# Shaping a minibinder for an LmrA/YxaF-like regulator domain

An arginine on a loop marked one edge of the binding site, placing a positive charge beside a largely hydrophobic helical surface. It belonged to the target, the transcriptional regulator LmrA/YxaF-like C-terminal domain-containing protein of Calditerricola satsumensis. Every structure and binding effect described here was computed, not measured.

Target sequence: MLKPPHVSLQECSKHELGLAVVDHLVQLWKHELIENILQSNLDPKTKLNRMLEWVIEYHRKTEGKRGCPFGNLALEMSEHDEAFRAKINELFKTWVDHLTPVLKELMHQEKFEQELCPEKWAQALVSTIEGGILLMKNHLDLQVLQNVIDVIRIQLRLVNPRDK

Starting binder, 64 residues: MDEEDEYDEILKKQLVDIIEYLDEIRDEDGDPFNPGITPEDIEEIFDSDEETAEKFLEEFKKNQ

The two are predicted to dock like this:
Amino acid sequence: MLKPPHVSLQECSKHELGLAVVDHLVQLWKHELIENILQSNLDPKTKLNRMLEWVIEYHRKTEGKRGCPFGNLALEMSEHDEAFRAKINELFKTWVDHLTPVLKELMHQEKFEQELCPEKWAQALVSTIEGGILLMKNHLDLQVLQNVIDVIRIQLRLVNPRDK
Amino acid sequence: MDEEDEYDEILKKQLVDIIEYLDEIRDEDGDPFNPGITPEDIEEIFDSDEETAEKFLEEFKKNQ
């Protein structure tokens, strides 16, 4: 006995439009974060500072109310739609993959523990940023994200003692 | 509300939020990154039949 198809055929154009809109946003994200920051010729501390500034500025423009569109889609769509799950999975994998060499270079320059895995650290860093955004959205307060970013900057040794 | 209606509402809300954001950001020339579709278009598409949605999709693809 065949299981009846879901309503997928009836909704193909809405689903395809949704994927296309998300693809458009993904391309903008790749341009601004991956190409212009993480793949630049800047030193790793400058790259990481610019990434963190880019993140906070993104959410300042939305007054801390919208959250990360990719994080929102991951939480809302992953159990319901394999195409959206895979697309967002690829985005976060791309972020981790381009962060990894930046963190590896930082670890060498700042003499972090050699046993620290830069790939796992990159994943933890992305997760910490997304968690900070979740808390910001829940609190309706951009300062929550700023507090998380301040801690990240300390952990990565991005704080300049002379500025304090 | 059945599972399909709940899914459509979740997707619609996410797309509206994305499109509103794309209206707010600007490229180097001062033009918005929005691909020429409005939040109202998204609402209309989700209230319409497949043929109407296909027309919007084709228009969106042309504007890429």

The binder had three helices. The first ran across the target's Met77, Leu73 and Leu25 toward that arginine, Arg66, while the second and third lay against the target's stretch from Ser13 to Val21. Each step made several substitutions in the baseline, the best design up to that point, and was judged against it.

## Step 1: Asp8Gln, Ile18Met and Phe46Tyr

With Asp8Gln, Ile18Met and Phe46Tyr in place, binding was expected to decrease relative to the baseline. In the first helix, Ile18 had rested on the target's Leu25, and methionine also reached its Val22, Pro69, Phe70 and Leu73. The binder's Tyr46 added a hydrogen bond to the backbone of target Lys14, while position 8 still only grazed the surface. These added contacts did not explain the decline, and the baseline stood.

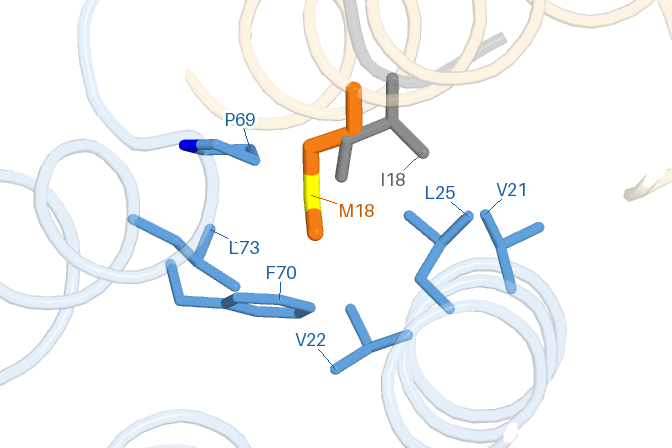
Ile18Met near target Val22, Leu25, Pro69, Phe70 and Leu73, with the old side chain gray, the new one orange and target residues blue. Here and below, any dashes link polar atoms that lie close in one sampled model; the text counts only contacts that most of the models share.

## Step 2: Tyr21Phe, Pro35Gly and Glu50Val

Introducing Tyr21Phe, Pro35Gly and Glu50Val left predicted affinity about unchanged. The binder shifted, and its ring at position 21, now without a hydroxyl, left the target's Leu25 and Tyr58 for Arg66 and Pro69. Glycine in the binder's loop lost contact with target His24, and valine exchanged hydrogen bonds to target Ser13 for packing against Leu9 and Gln10. Gains may have offset losses, and the variant was not kept.

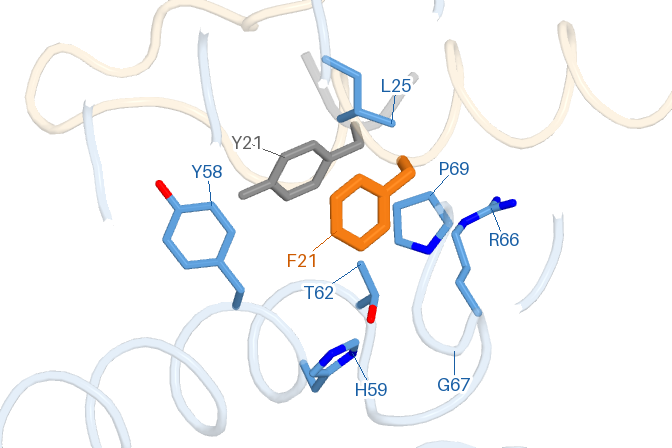
Tyr21Phe among target Leu25, Tyr58, Thr62, Arg66 and Pro69.

## Step 3: Leu15His and Lys61His

The binder bearing Leu15His and Lys61His was predicted to stick far worse than the baseline and was discarded. Its Leu15 had sat against the target's Gly18 and Val21, and its Lys61 had formed a salt bridge with target Glu16. The variant could not be placed reliably, so its contacts were unknown. A polar ring plausibly suited that hydrophobic patch poorly, although removing the lysine's charge could also have contributed.

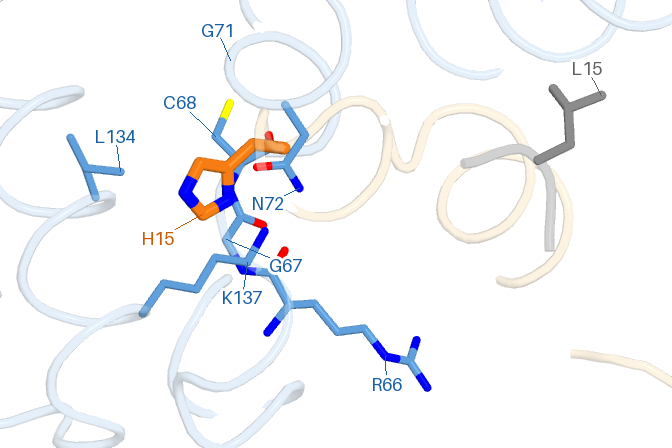
Leu15His, with the variant laid onto the earlier pose and target Arg66, Gly67, Cys68 and Asn72 drawn.

## Step 4: Leu11Phe and Ile25Val

Leu11Phe and Ile25Val, both in the first helix, yielded a looser predicted binder and were dropped. Phenylalanine still met the target's Phe84 but traded Met77 for Gly18, while valine settled against target Leu28. The binder's Glu24 also lost its salt bridge to target Arg66. The bulkier ring may have disturbed the seating of the helix, but neither substitution was tested alone.

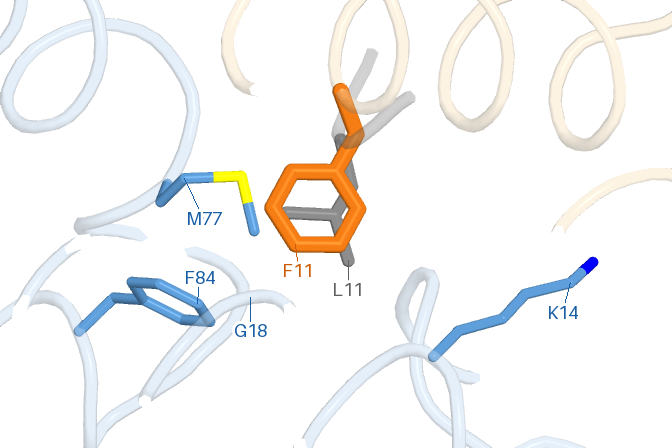
Leu11Phe beside target Lys14, Gly18, Met77 and Phe84.

## Step 5: Glu3Thr and Glu24Asp

For the Glu3Thr and Glu24Asp variant, binding was expected to stay level with the baseline. Position 3 went from no stable contact to brushing target Pro5. Aspartate, one methylene shorter than glutamate, no longer paired with target Arg66, suggesting that this salt bridge was dispensable, perhaps because the binder's Glu20 served the same arginine. Neither substitution was retained.

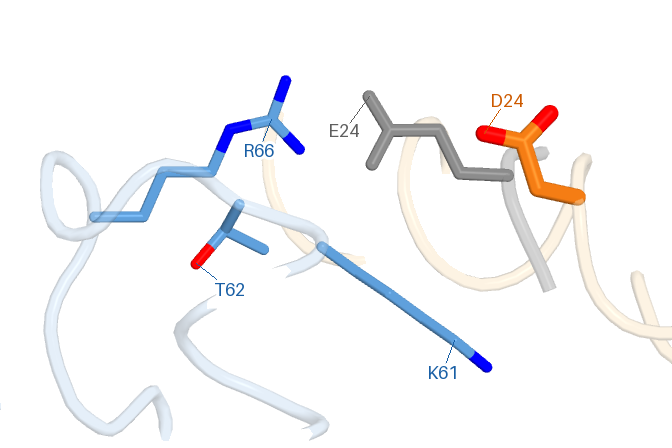
Glu24Asp near target Lys61, Thr62 and Arg66.

## Step 6: Pro35Asn, Phe60Val and Gln64Asn

Introducing Pro35Asn, Phe60Val and Gln64Asn decreased computed affinity. In the third helix, Phe60 had covered the target's Leu17, Ala20 and Val21, while the binder's Pro35 and Gln64 had both engaged target His24. None of the replacements held a lasting contact. Uncovering the hydrophobic patch was a likely cost, though inseparable from the other losses, and the baseline remained.

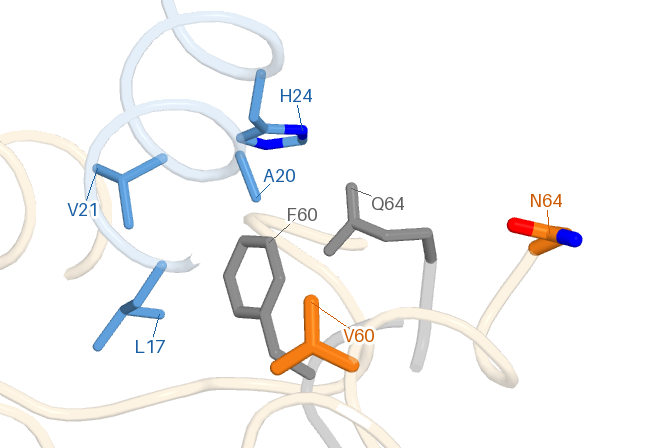
Phe60Val and Gln64Asn opposite target Leu17, Ala20, Val21 and His24.

## Step 7: Tyr21Gln and Phe46Met

The binder bearing Tyr21Gln and Phe46Met was predicted to stick better than the baseline and replaced it. Tyrosine had leaned on the target's Leu25, Tyr58 and Thr62. Glutamine instead hydrogen-bonded to target Tyr58 and the Gly67 backbone while lying against Arg66 and Pro69. Nearby, the binder's Asp17 gained a salt bridge to that arginine.

In the second helix, methionine preserved phenylalanine's packing and backbone hydrogen bond with target Lys14. The glutamine amide, able both to donate and to accept hydrogen bonds, therefore seemed the likelier contributor, although the pair was never separated.

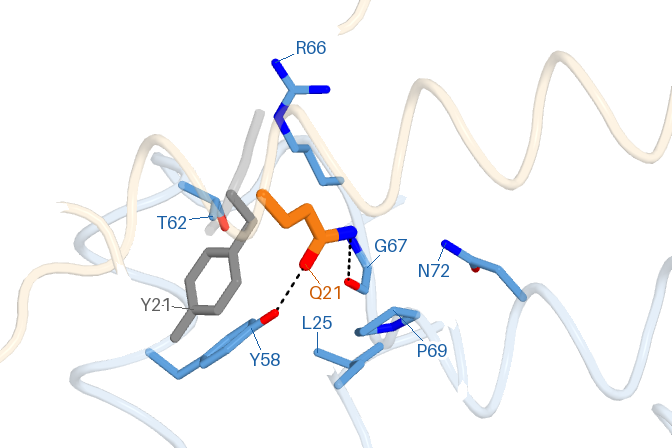
Tyr21Gln among target Tyr58, Thr62, Arg66, Gly67 and Pro69.

## Step 8: Asp8Asn, Leu57Tyr and Lys61Leu

Asp8Asn, Leu57Tyr and Lys61Leu yielded a binder predicted to be roughly equivalent to the baseline. Asparagine removed a negative charge near target Glu11. Tyrosine occupied leucine's place on the target's Ser13, Glu16 and Leu17, and binder position 61 lost what was by then only a faint contact with that glutamate. The third helix apparently had room for a ring at position 57, but the variant was not adopted.

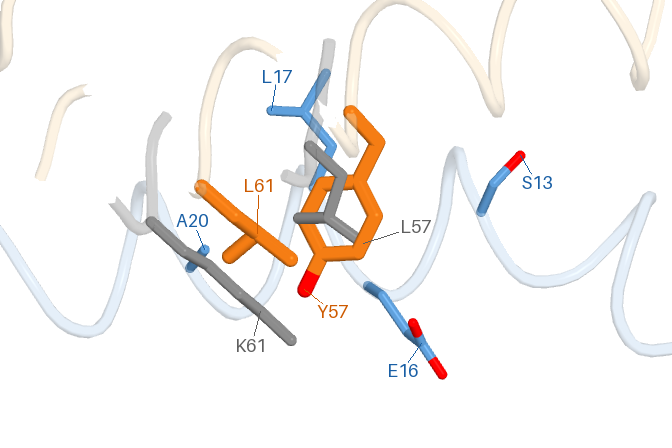
Leu57Tyr and Lys61Leu beside target Ser13, Glu16, Leu17 and Ala20.

## Step 9: Tyr7Met, Asp8Asn and Ile45Ala

Once Tyr7Met, Asp8Asn and Ile45Ala were made, binding was expected to increase, and all three entered the baseline. Methionine kept tyrosine's contacts with the target's Met77 and His80 but gave up Asp81, and alanine only skimmed target Leu17, where isoleucine had packed. Asparagine again removed the like charge near target Glu11, while the binder's Gln21 gained packing against target Tyr58 and Thr62.

Reduced repulsion and a better-seated first helix may both have helped. However, Asp8Asn had also appeared in the level result of step 8, so it could not take the credit alone.

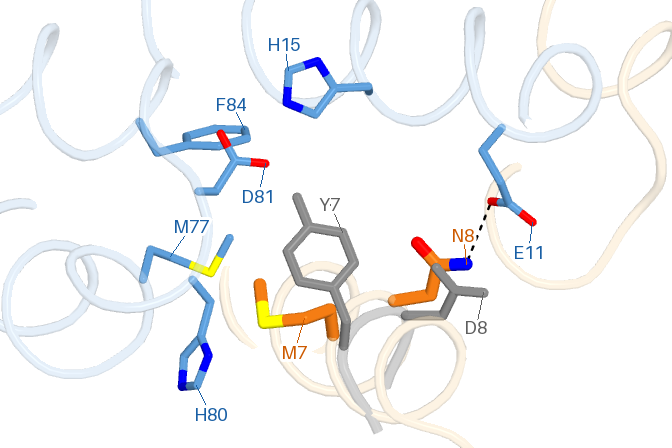
Tyr7Met and Asp8Asn near target Glu11, Met77, His80 and Asp81.

## Step 10: Leu57Val and Phe60Asn

Introducing Leu57Val and Phe60Asn sharply decreased predicted affinity, and both were rejected. Together the original side chains had covered the target's Glu16, Leu17, Ala20, Val21 and His24. Valine merely grazed target Ser8, and asparagine found no stable partner. Shortening one side chain and making the other small and polar probably cost the third helix its hydrophobic grip.

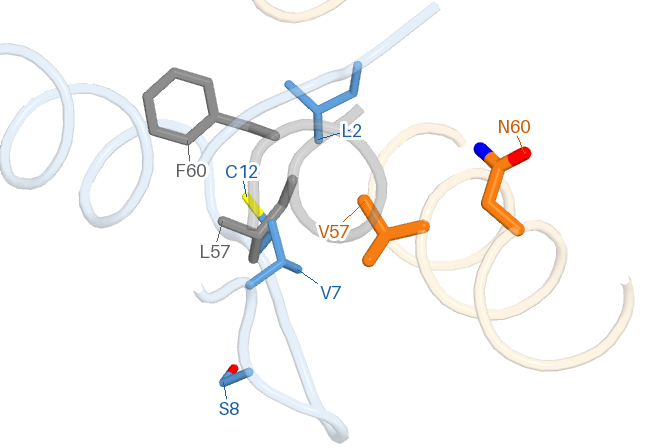
Leu57Val and Phe60Asn, with the old binder laid onto the new pose near target Leu2, Val7, Ser8 and Cys12.

## Step 11: Leu22Ala and Pro35Leu

The binder bearing Leu22Ala and Pro35Leu was modelled as sticking about as well as the baseline. Alanine surrendered a contact with target Leu25, but the new loop leucine reached that same residue while keeping proline's contact with target His24. One hydrophobic side chain may thus have stood in for another. The baseline was unchanged.

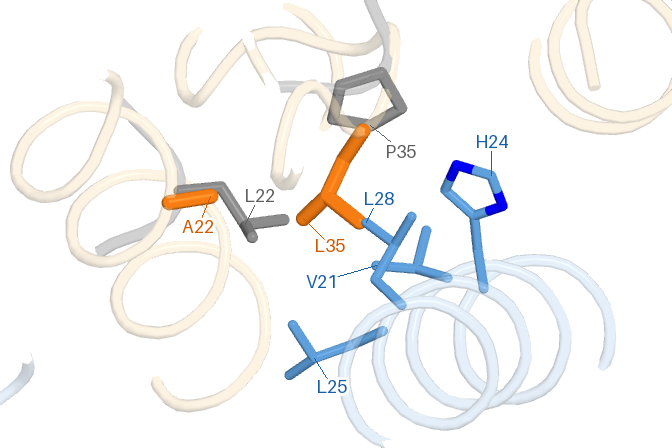
Pro35Leu and Leu22Ala around target Val21, His24, Leu25 and Leu28.

## Step 12: Ile25Asn and Glu28Ser

Ile25Asn and Glu28Ser yielded a tighter predicted binder, which became the baseline. Asparagine retained isoleucine's packing against the target's Tyr58 and Lys61 and added a hydrogen bond to that tyrosine's backbone. Binder position 28 had no steady partner before or after, but its loop changed contacts, gaining packing on target Leu28 and Tyr58 while releasing His24. The new hydrogen bond was a plausible cause, though serine could have acted indirectly through the loop.

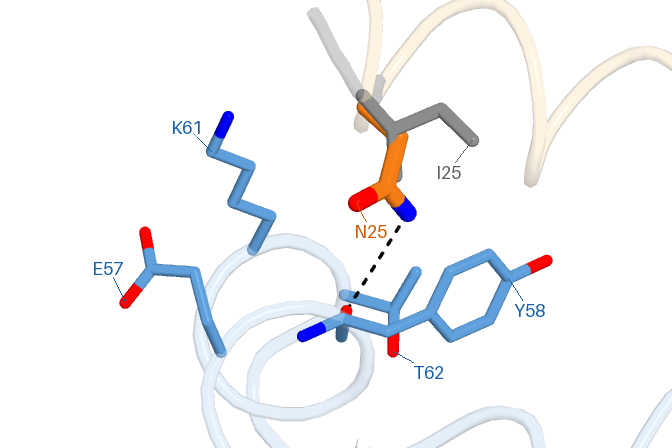
Ile25Asn beside target Glu57, Tyr58, Lys61 and Thr62.

## Step 13: Asp2Thr and Phe33Met

With Asp2Thr and Phe33Met, binding was expected to remain level with the baseline. Position 2 stayed off the interface. Methionine kept phenylalanine's contact with target Leu28, lost Tyr58 and made a backbone hydrogen bond to target His24. The loop seemed to accept either hydrophobic residue, and the substitutions were not carried forward.

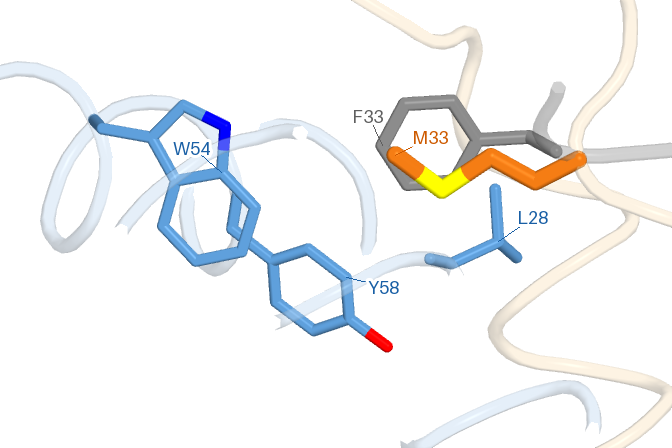
Phe33Met near target Leu28, Trp54 and Tyr58.

## Step 14: Asp27Glu, Ile42Ser and Glu54Asp

Introducing Asp27Glu, Ile42Ser and Glu54Asp greatly decreased computed affinity, so the baseline held. The binder's Asp27 had formed a salt bridge with target Lys61, whereas its Ile42 only brushed target Leu17 and Val21, and its Glu54 target Ser13. No trustworthy bound arrangement emerged, so contacts could not settle the cause. Serine, polar and a poor helix former, might have destabilized the binder's own fold.

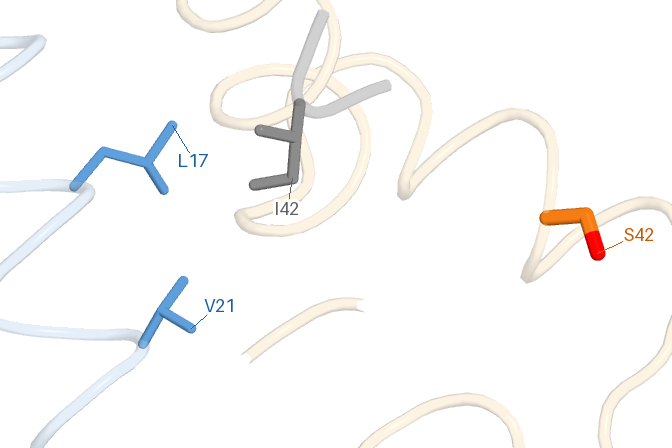
Ile42Ser, with the variant laid onto the earlier pose beside target Leu17 and Val21.

## Step 15: Met7Gln, Asn25Leu and Phe60Ile

The binder bearing Met7Gln, Asn25Leu and Phe60Ile was predicted to stick much worse than the baseline and was set aside. Glutamine lost target Met77 and scarcely reached His80. Leucine preserved asparagine's packing but not its hydrogen bond to target Tyr58. Isoleucine covered the target's Ala20 and Val21 without spanning to Leu17 and His24 as the ring had. Any of these losses could have contributed.

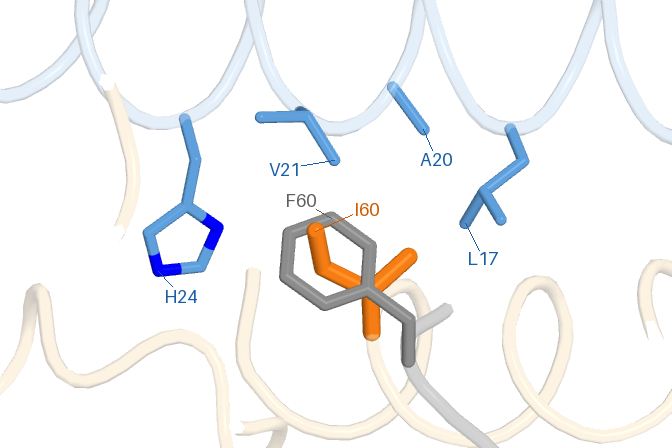
Phe60Ile opposite target Leu17, Ala20, Val21 and His24.

## Step 16: Met46Ala and Leu57Pro

Met46Ala and Leu57Pro yielded a far looser predicted binder and were not kept. Alanine made backbone hydrogen bonds with target Cys12 and Lys14 but lacked methionine's packing. Proline lost leucine's hold on target Ser13, Glu16 and Leu17, and the whole binder shifted. Because proline has no backbone amide hydrogen, it may also have distorted the third helix.

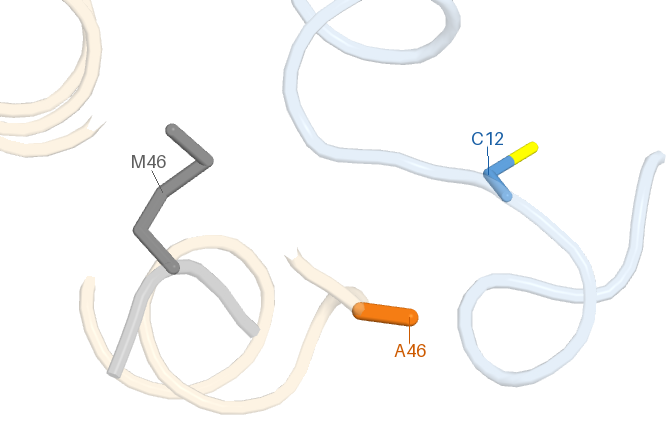
Met46Ala, with the old binder laid onto the new pose near target Cys12.

## The resulting design

The best design was that of step 12, predicted to bind far better than the starting binder, with a confidently modelled interface. It carried Tyr7Met, Asp8Asn, Tyr21Gln, Ile25Asn, Glu28Ser, Ile45Ala and Phe46Met.

Final sequence: MDEEDEMNEILKKQLVDIIEQLDENRDSDGDPFNPGITPEDIEEAMDSDEETAEKFLEEFKKNQ

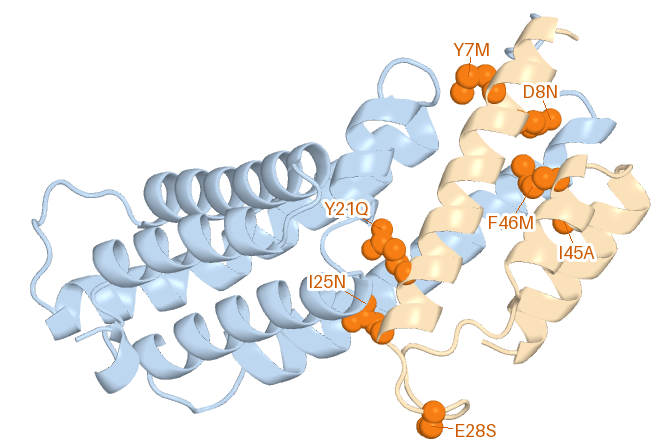
The whole final complex, with the target pale blue, the binder pale orange and side chains that differ from the start as orange spheres.

## What this target wanted from a binder

Since substitutions always came in groups, preferences at single positions remained inferences. The predictions favored hydrophobic side chains along the first helix, with methionine at position 7 and the original Leu11, Leu15 and Ile18 facing the target's Met77, Phe84, Val21 and Leu25, respectively. Toward the end of that helix they favored amides, Gln21 and Asn25, which hydrogen-bonded around target Tyr58 and Gly67. Acidic residues at binder positions 17, 20 and 24 surrounded target Arg66.

On the other side, the predictions favored a large side chain at position 57, leucine or tyrosine, and phenylalanine at 60 to span the target's Leu17 to His24, while the binder's Met46 held target Lys14. Binder loop positions 33 and 35 appeared more forgiving. The changes to avoid, all found in variants with weaker predicted binding, were smaller residues at 60, valine or proline at 57, histidine at 15, serine at 42 and possibly phenylalanine at 11 or methionine at 18.